The target is the contact-dependent growth inhibition system immunity protein from Morganella psychrotolerans.

Target sequence: MINLNSADNKEFKVAVDFNGDYYYFVTLFDYGLWLPDYTLDPIILTKDAEAIDLGASLKKAFFRSETTDTKSSYIFDHQENKINYEKNTKKIMALGGYKNKKAFFKNMKHCGVRQVNDLITIRPSNHVKLEAWSGECISETDCVTIPASASDEELGHAIIEGFSRCRGRQF

Starting minibinder sequence: MLTEEEEEARKLAEVFIAIRDGKAVEDYPYVMPLFIQLFYGYLAEKALENPEGLKLFIKALNSDGDSDEIEAILDEVEKVVS

Backbone model:
């Protein structure tokens, strides 16, 4: 058995969202595009989470990409993707006590977190639509970078810094 | 004789079509649910074909982007396509 060094294939992505009340850690999977699987629950922490808990949750979310078997048969089906997204969103809103999507999303910040080998990059975003974020007004110097060997507490502080750099319109 | 808004919308339409066609886009302009991305790709195609399609695409781009609004615009697209 030849086990090639796959350091150049070690890439992981997690979406981390924060709406002022809860943090949501969503593992992304490589289907040719990096996409969430809406049949899987996010890791959820309250706004009172400490930096160490945020960092630990990020590591758990990265680990899910290696340990979770996701079937891709539904991902590109437009109707199934819509149904699963709406079902997941309603479930999460109910858990957090949100009565409507505007209350849930209006203050939602999104950071794209990528690990390539030993480097983690946290990319802030611009909240430009109720349920969508963009890179508009976000430069490469706005990203937060940190070694993957960093402690959970250091990772958590990096996530908090990433959210401090997010922008957004008022909804 | 396109307005500045219409010219920018047509450029963005090409980006959404590229995404729909599976082309790599490193600076993807939006993080959004896949079904909405695919919807924008269909609208983008119509936007490049005729003025009514361009109006609907701009309407979608100017919306608040919640999925209920997007569903309503999908219904409008089906009427234009017929």
């Amino acid at each position: 058995m030849i086990n090639l060094n796959s350091a150049d294939n070690k890439e992981f992505k997690v979406a981390v969202d924060f709406n002022g009340d809860y943090y949501y850690f969503v593992t992304l999977f490589d289907y040719g595009l990096w996409l969430p699987d809406y049949t899987l629950d996010p890791i959820i922490l309250t706004k009172d989470a400490e930096a160490i808990d945020l960092g630990a949750s990020l590591k758990k979310a990265f680990f899910r990409s290696e340990t979770t078997d996701t079937k891709s048969s539904y991902i590109f089906d437009h109707q199934e993707n819509k149904i699963n997204y709406e079902k997941n969103t309603k479930k999460i809103m109910a858990l957090g006590g949100y009565k409507n999507k505007k209350a849930f999303f209006k203050n939602m910040k999104h950071c794209g977190v990528r690990q390539v080998n030993d480097l983690i990059t946290i990319r802030p975003s611009n909240h430009v639509k109720l349920e969508a974020w963009s890179g508009e007004c976000i430069s490469e110097t706005d990203c937060v970078t940190i070694p993957a060997s960093a402690s959970d507490e250091e990772l958590g502080h990096a996530i908090i810094e990433g959210f401090s750099r997010c922008r957004g319109r008022q909804f | 004789m396109l307005t500045e808004e219409e010219e920018e919308a047509r450029k963005l339409a090409e980006v959404f079509i590229a995404i729909r066609d599976g082309k790599a886009v490193e600076d993807y302009p939006y993080v959004m649910p896949l079904f909405i991305q695919l919807f924008y790709g269909y609208l983008a195609e119509k936007a490049l074909e005729n003025p009514e399609g361009l109006k609907l695409f701009i309407k979608a781009l100017n919306s608040d982007g919640d999925s209920d609004e997007i569903e309503a615009i999908l219904d409008e697209v089906e009427k234009v396509v017929s």

Every structure and binding outcome here comes from prediction, and none has been measured.

Problem 1. How does the starting binder fare with Leu34Val + Phe35Thr in helix 2, together with Ala60Leu + Leu61Tyr in helix 3?

Solution. It ranks far worse, so the starting design remains the parent, the best design so far. In the parent, Leu34 rests against the target's Leu35 and Phe76, and Phe35 against its Asn81, Lys82 and Tyr85. Ala60 grazes the target's Lys129, to which Leu61 makes a backbone hydrogen bond. The variant cannot be placed reliably on the target. Shrinking the helix 2 side chains may remove needed packing, but no single substitution can be blamed.

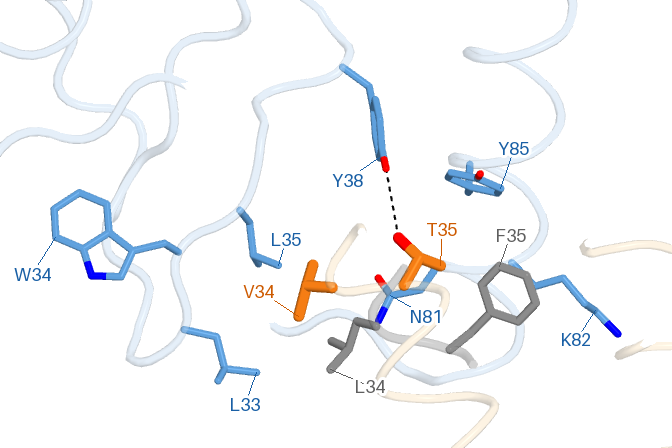
Phe35Thr + Leu34Val near the target's Leu35, Asn81, Lys82 and Tyr85, with old side chains gray, new ones orange and target residues blue. Throughout, dashed lines are the polar contacts of just the one model drawn; the text counts only contacts that most of the models share.

Problem 2. What does Ala60Leu do by itself?

Solution. It is predicted to be neutral and is not kept. Leucine, like alanine, only brushes the target's Lys129, so the added bulk apparently finds little to pack against. Elsewhere, the binder's Asp66 no longer sits near the target's like-charged Glu131, with no evident benefit. This substitution alone does not account for the previous round.

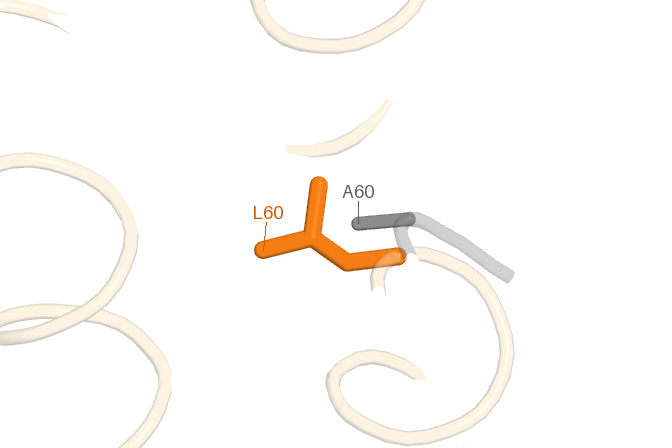
Ala60Leu, with no target residue near enough to be drawn.

Problem 3. What follows from Gly65Thr, in the loop between helices 3 and 4?

Solution. The ranking is essentially unchanged, and the parent stays. Glycine lies at the fringe of the target's Lys129, Leu130 and Glu131, while threonine skims only Lys129. The binder's Ile19 gains packing with the target's Leu33, and Ala60 gains a backbone hydrogen bond to Lys129, but neither brings a net advantage.

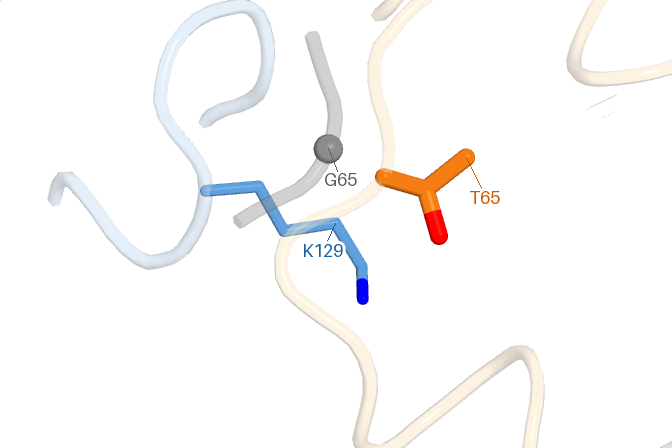
Gly65Thr beside the target's Lys129.

Problem 4. How does Asp66Tyr, in the same loop, compare with the parent?

Solution. The modelled interface deteriorates sharply, and the substitution is discarded. Asp66 sits near the target's Glu131, so removing its charge might seem helpful, yet the tyrosine variant has no dependable binding pose. The ring may be too large here, or the loop may need aspartate to hold its shape.

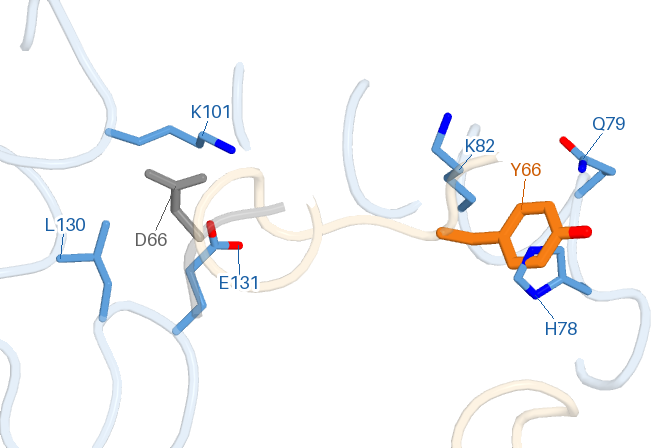
Asp66Tyr laid onto the parent's pose, with target residues including Lys82, Lys101 and Glu131.

Problem 5. What is the effect of Leu34Phe, near the start of helix 2?

Solution. The modelled interaction gets much stronger, and this variant becomes the parent. Phenylalanine keeps leucine's contacts with the target's Leu35 and Phe76 and also reaches Leu33, Ile75 and Asn81. The broad ring probably fills this largely hydrophobic patch more completely. The gain comes despite the loss of hydrogen bonds from the binder's Asp64 to the target's Leu130 and from Ser67 to the target's Lys101.

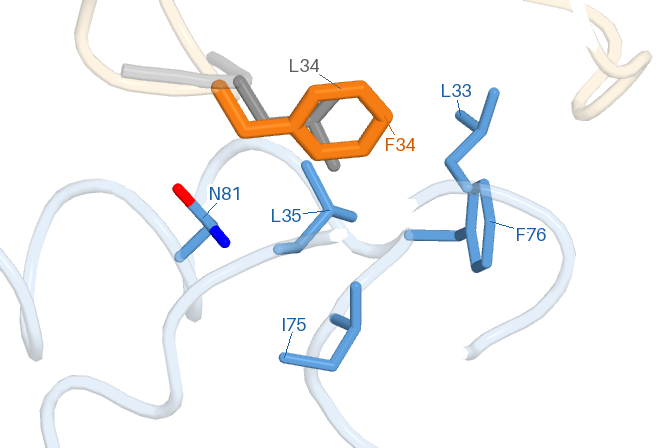
Leu34Phe among the target's Leu33, Leu35, Ile75, Phe76 and Asn81.

Problem 6. How does the new parent respond to Ile19Phe + Pro29Lys + Val31Ala + Leu61Ile, spread over helix 1, the following loop and helix 3?

Solution. The combination is predicted to be strongly deleterious and is dropped. Ala31 keeps valine's packing on the target's His110 and its backbone hydrogen bond with Trp133, but no longer packs against that tryptophan. Ile61 loses the backbone hydrogen bond to the target's Lys129. Phe19 gives up isoleucine's faint contact with the target's Leu33, and Lys29, like proline, stays peripheral.

The binder's Tyr28 and Tyr30 also lose packing, while Asp66 gains a salt bridge with the target's Lys101. The losses plausibly outweigh the gains, though they cannot be assigned to one substitution.

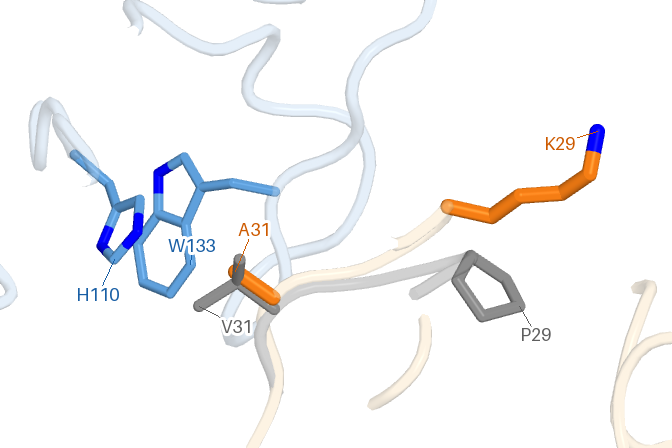
Val31Ala + Pro29Lys, with the target's His110 and Trp133.

Problem 7. What happens with Val31Asp, in the loop before helix 2?

Solution. The variant ranks worse and is set aside. Aspartate keeps the backbone pairing with the target's Trp133 and the packing on His110, even adding a hydrogen bond to the histidine. Like alanine, however, it loses packing against Trp133. A small hydrophobic group seems to suit these rings better than a charge that must shed water to approach them.

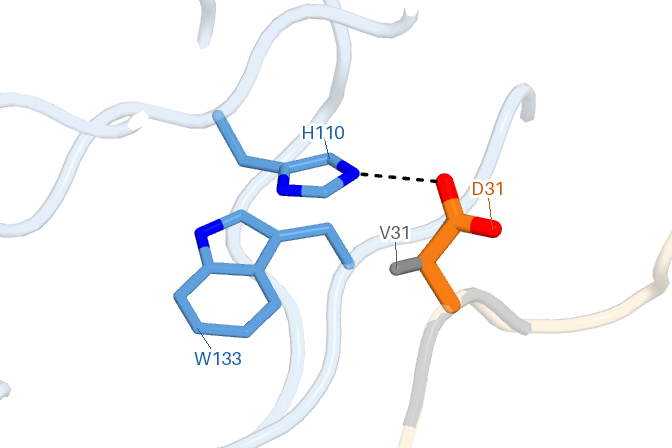
Val31Asp next to the target's His110 and Trp133.

Problem 8. How does Met32Leu, one residue further along, turn out?

Solution. The modelled interaction gets much weaker, so methionine stays. Both side chains pack against the target's Ala132. The binder's Asp64 and Ser67 regain the hydrogen bonds lost in round 5, while Asp68 comes near the target's like-charged Glu86. These contacts do not explain so large a drop. Branched leucine may fit less well than flexible methionine.

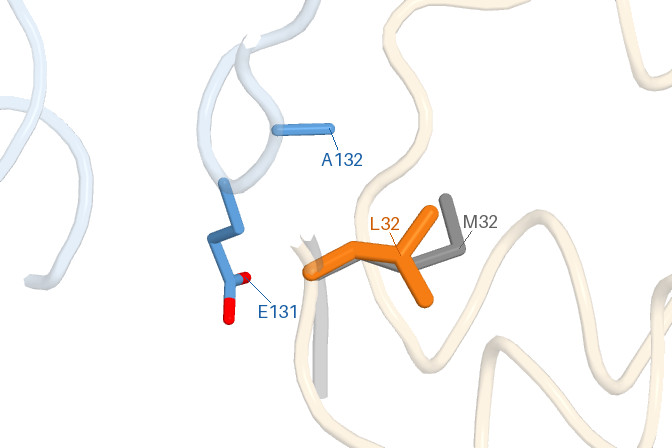
Met32Leu with the target's Glu131 and Ala132.

Problem 9. What does Pro33Glu, just before helix 2, do to the design?

Solution. It ranks far below the parent and is not kept. Proline lies against the target's Tyr85, whereas the glutamate variant yields no trustworthy pose. Glutamate brings a charge to an aromatic contact and removes the ring that restrains the backbone, and either could matter.

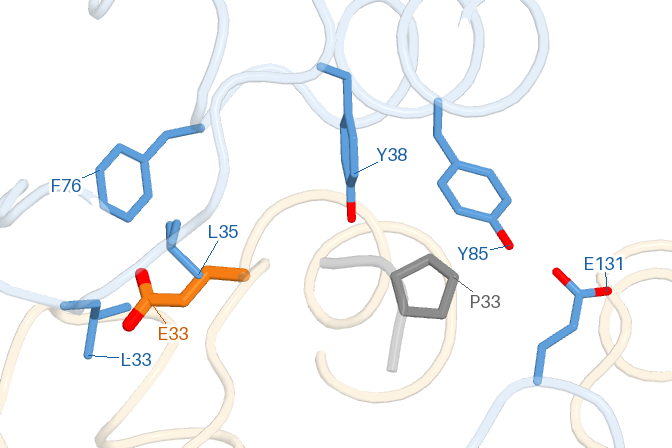
Pro33Glu laid onto the parent's pose, with target residues including Leu35, Tyr85 and Glu131.

Problem 10. What is the outcome of Asp64Trp, in the loop after helix 3?

Solution. The modelled interface deteriorates, and aspartate is retained. Tryptophan trades a salt bridge with the target's Arg169 for packing on Val128 and Lys129. The binder's Tyr30 loses its packing on those same residues, and Tyr28 leaves the target's Leu33. Although Ile19 and Pro29 gain contacts, the indole appears to displace existing packing while sacrificing a charge pair.

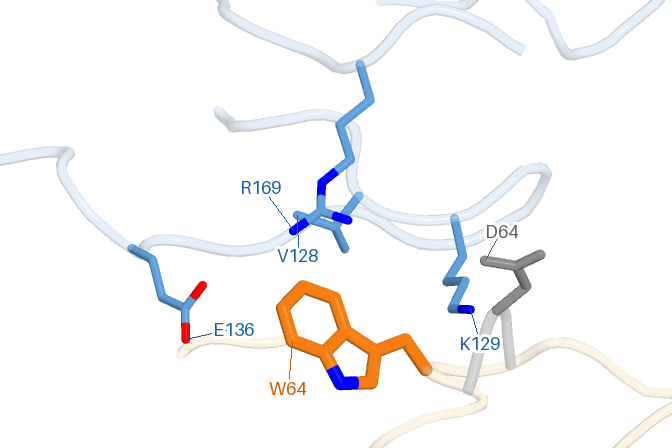
Asp64Trp with the parent laid onto the new pose, showing the target's Val128, Lys129, Glu136 and Arg169.

Problem 11. How does Tyr42Phe, in helix 2, affect the ranking?

Solution. The substitution is predicted to be deleterious, and the parent stands. Tyrosine makes only glancing contact with the target's His78, while phenylalanine packs against it, and the Asp64 and Ser67 hydrogen bonds return in the binder. Those contacts do not account for the decline, though the result suggests a role for the lost hydroxyl.

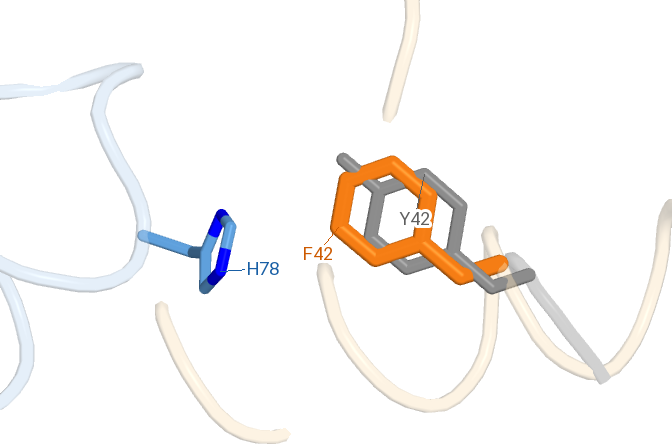
Tyr42Phe beside the target's His78.

Problem 12. What results from Pro33Ile?

Solution. This variant ranks far worse and is discarded. Proline's packing on the target's Tyr85 gives way to a complex that cannot be modelled with confidence. Since hydrophobic isoleucine fares as poorly as glutamate, charge alone is an unlikely explanation. Proline's compact shape, or its ability to set up the start of helix 2, fits both results.

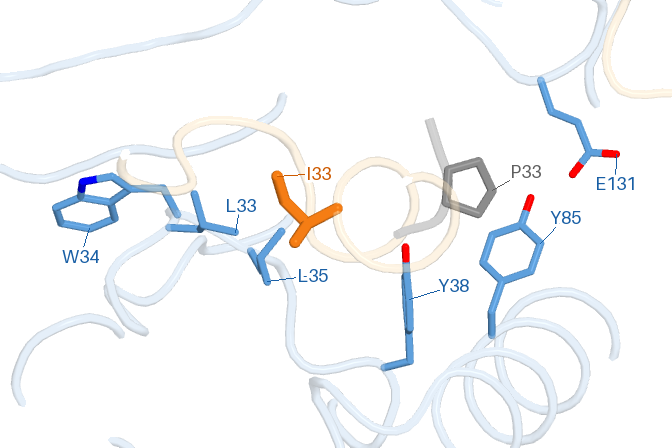
Pro33Ile laid onto the parent's pose, with target residues including Leu33, Leu35 and Tyr85.

Problem 13. How does Ser63Asp, in the loop after helix 3, compare?

Solution. The modelled interface improves, and the substitution joins Leu34Phe in the parent. Aspartate keeps serine's backbone hydrogen bond to the target's Lys129. Nearby, the binder's Asp64 again pairs with the backbone of the target's Leu130, while Asp66 packs on the target's Lys101 and Ser67 hydrogen-bonds to it.

Negative charge may suit the neighborhood of Lys129, although no new salt bridge forms. The restored hydrogen bonds are probably not the whole reason, since they also appear in rounds 8 and 11.

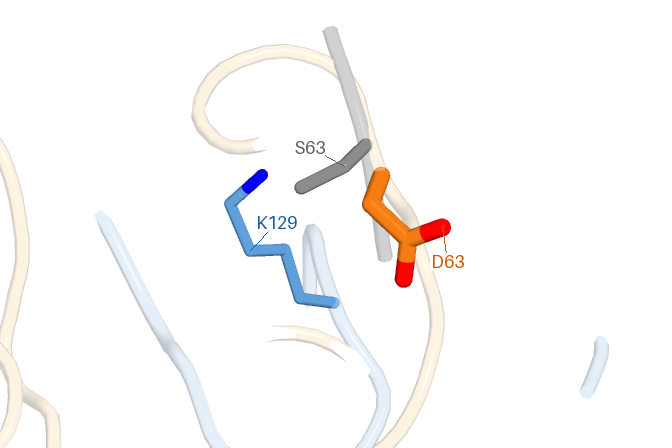
Ser63Asp near the target's Lys129.

Problem 14. What does Phe34Gly do to this parent?

Solution. The modelled interaction weakens greatly, so phenylalanine stays. All of the ring's packing on the target's Leu33, Leu35, Ile75, Phe76 and Asn81 disappears, leaving glycine with a backbone hydrogen bond to the target's Tyr38. Together with round 5, this suggests that filling the hydrophobic patch matters. Glycine may also loosen the helix.

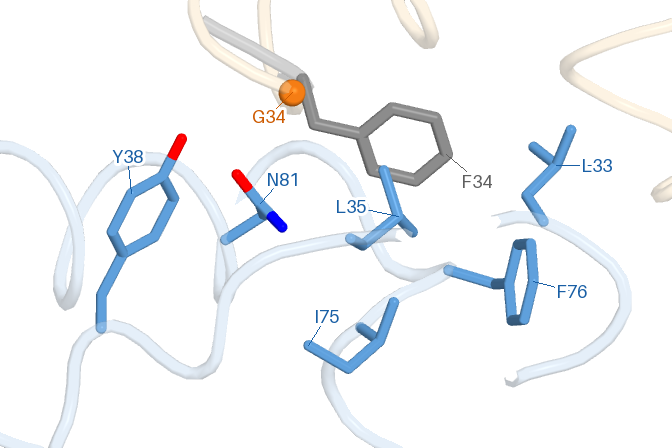
Phe34Gly amid the target's Leu33, Leu35, Tyr38, Ile75, Phe76 and Asn81.

Problem 15. How does the parent fare with Pro29Asn + Tyr30Glu in the loop before helix 2, together with Phe35His + Phe39Lys in that helix?

Solution. The set is predicted to be beneficial and is carried forward. Where proline only skirted the target, Asn29 packs on the target's Gly135 and hydrogen-bonds to its backbone through both main chain and side chain. Glu30 gives up tyrosine's packing on the target's Val128, Lys129 and Ser134.

His35 preserves the backbone hydrogen bond to the target's Asn81 and the packing on Asn81, Lys82 and Tyr85, though not on His78. Lys39 packs against His78 as phenylalanine did. Elsewhere in the binder, Glu71 gains a hydrogen bond to the target's His78 and no longer lies near its Glu86, Ala60 bonds to the target's Lys129, and Val31 loses packing on the target's Trp133. The new polar contacts may outweigh the lost packing, but no substitution can be credited individually.

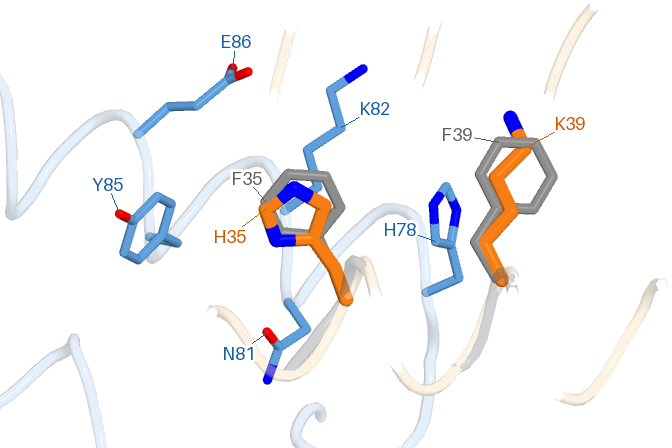
Phe35His + Phe39Lys with the target's His78, Asn81, Lys82, Tyr85 and Glu86.

The best design overall carries Pro29Asn + Tyr30Glu + Leu34Phe + Phe35His + Phe39Lys + Ser63Asp. It ranks far better than the start, and its interface is predicted with confidence.

Final sequence: MLTEEEEEARKLAEVFIAIRDGKAVEDYNEVMPFHIQLKYGYLAEKALENPEGLKLFIKALNDDGDSDEIEAILDEVEKVVS

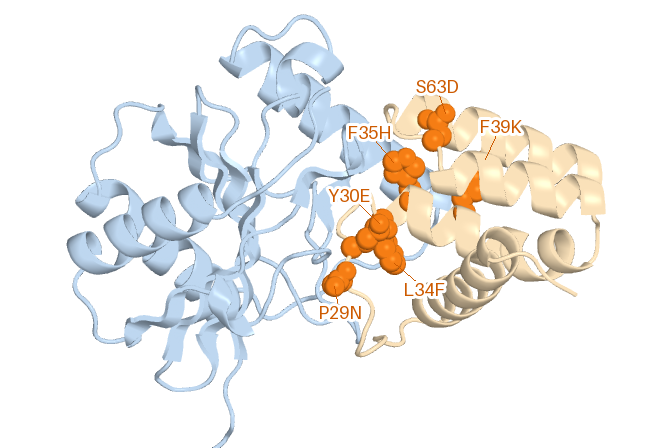
The whole final complex, with the target pale blue, the binder pale orange and side chains that differ from the start as orange spheres.

Against this target, the predictions favor a large aromatic side chain at binder position 34, filling the patch around the target's Leu33, Leu35, Ile75 and Phe76. They favor valine at 31 by the target's His110 and Trp133, methionine at 32, and proline at 33 against the target's Tyr85. Position 35 accommodates a phenylalanine or histidine ring along the target's Asn81, Lys82 and Tyr85. Tyrosine is preferred at 42, where it hydrogen-bonds to the backbone of the target's Phe76 in the final model. Asn29, Glu30, His35 and Lys39 are supported only as a group.

The other part of the modelled interface is polar. Aspartates are favored at binder positions 63, 64 and 66, along the target's Lys129, Arg169 and Lys101, while the binder's Asp68 and Glu71 form salt bridges with the target's Lys101 and Lys82. Positions 60 and 65 tolerate the substitutions tried without benefit. The predictions argue against emptying position 34, replacing Pro33, putting leucine at 32 or aspartate at 31, removing the hydroxyl at 42, and placing bulky aromatics at 64 or 66.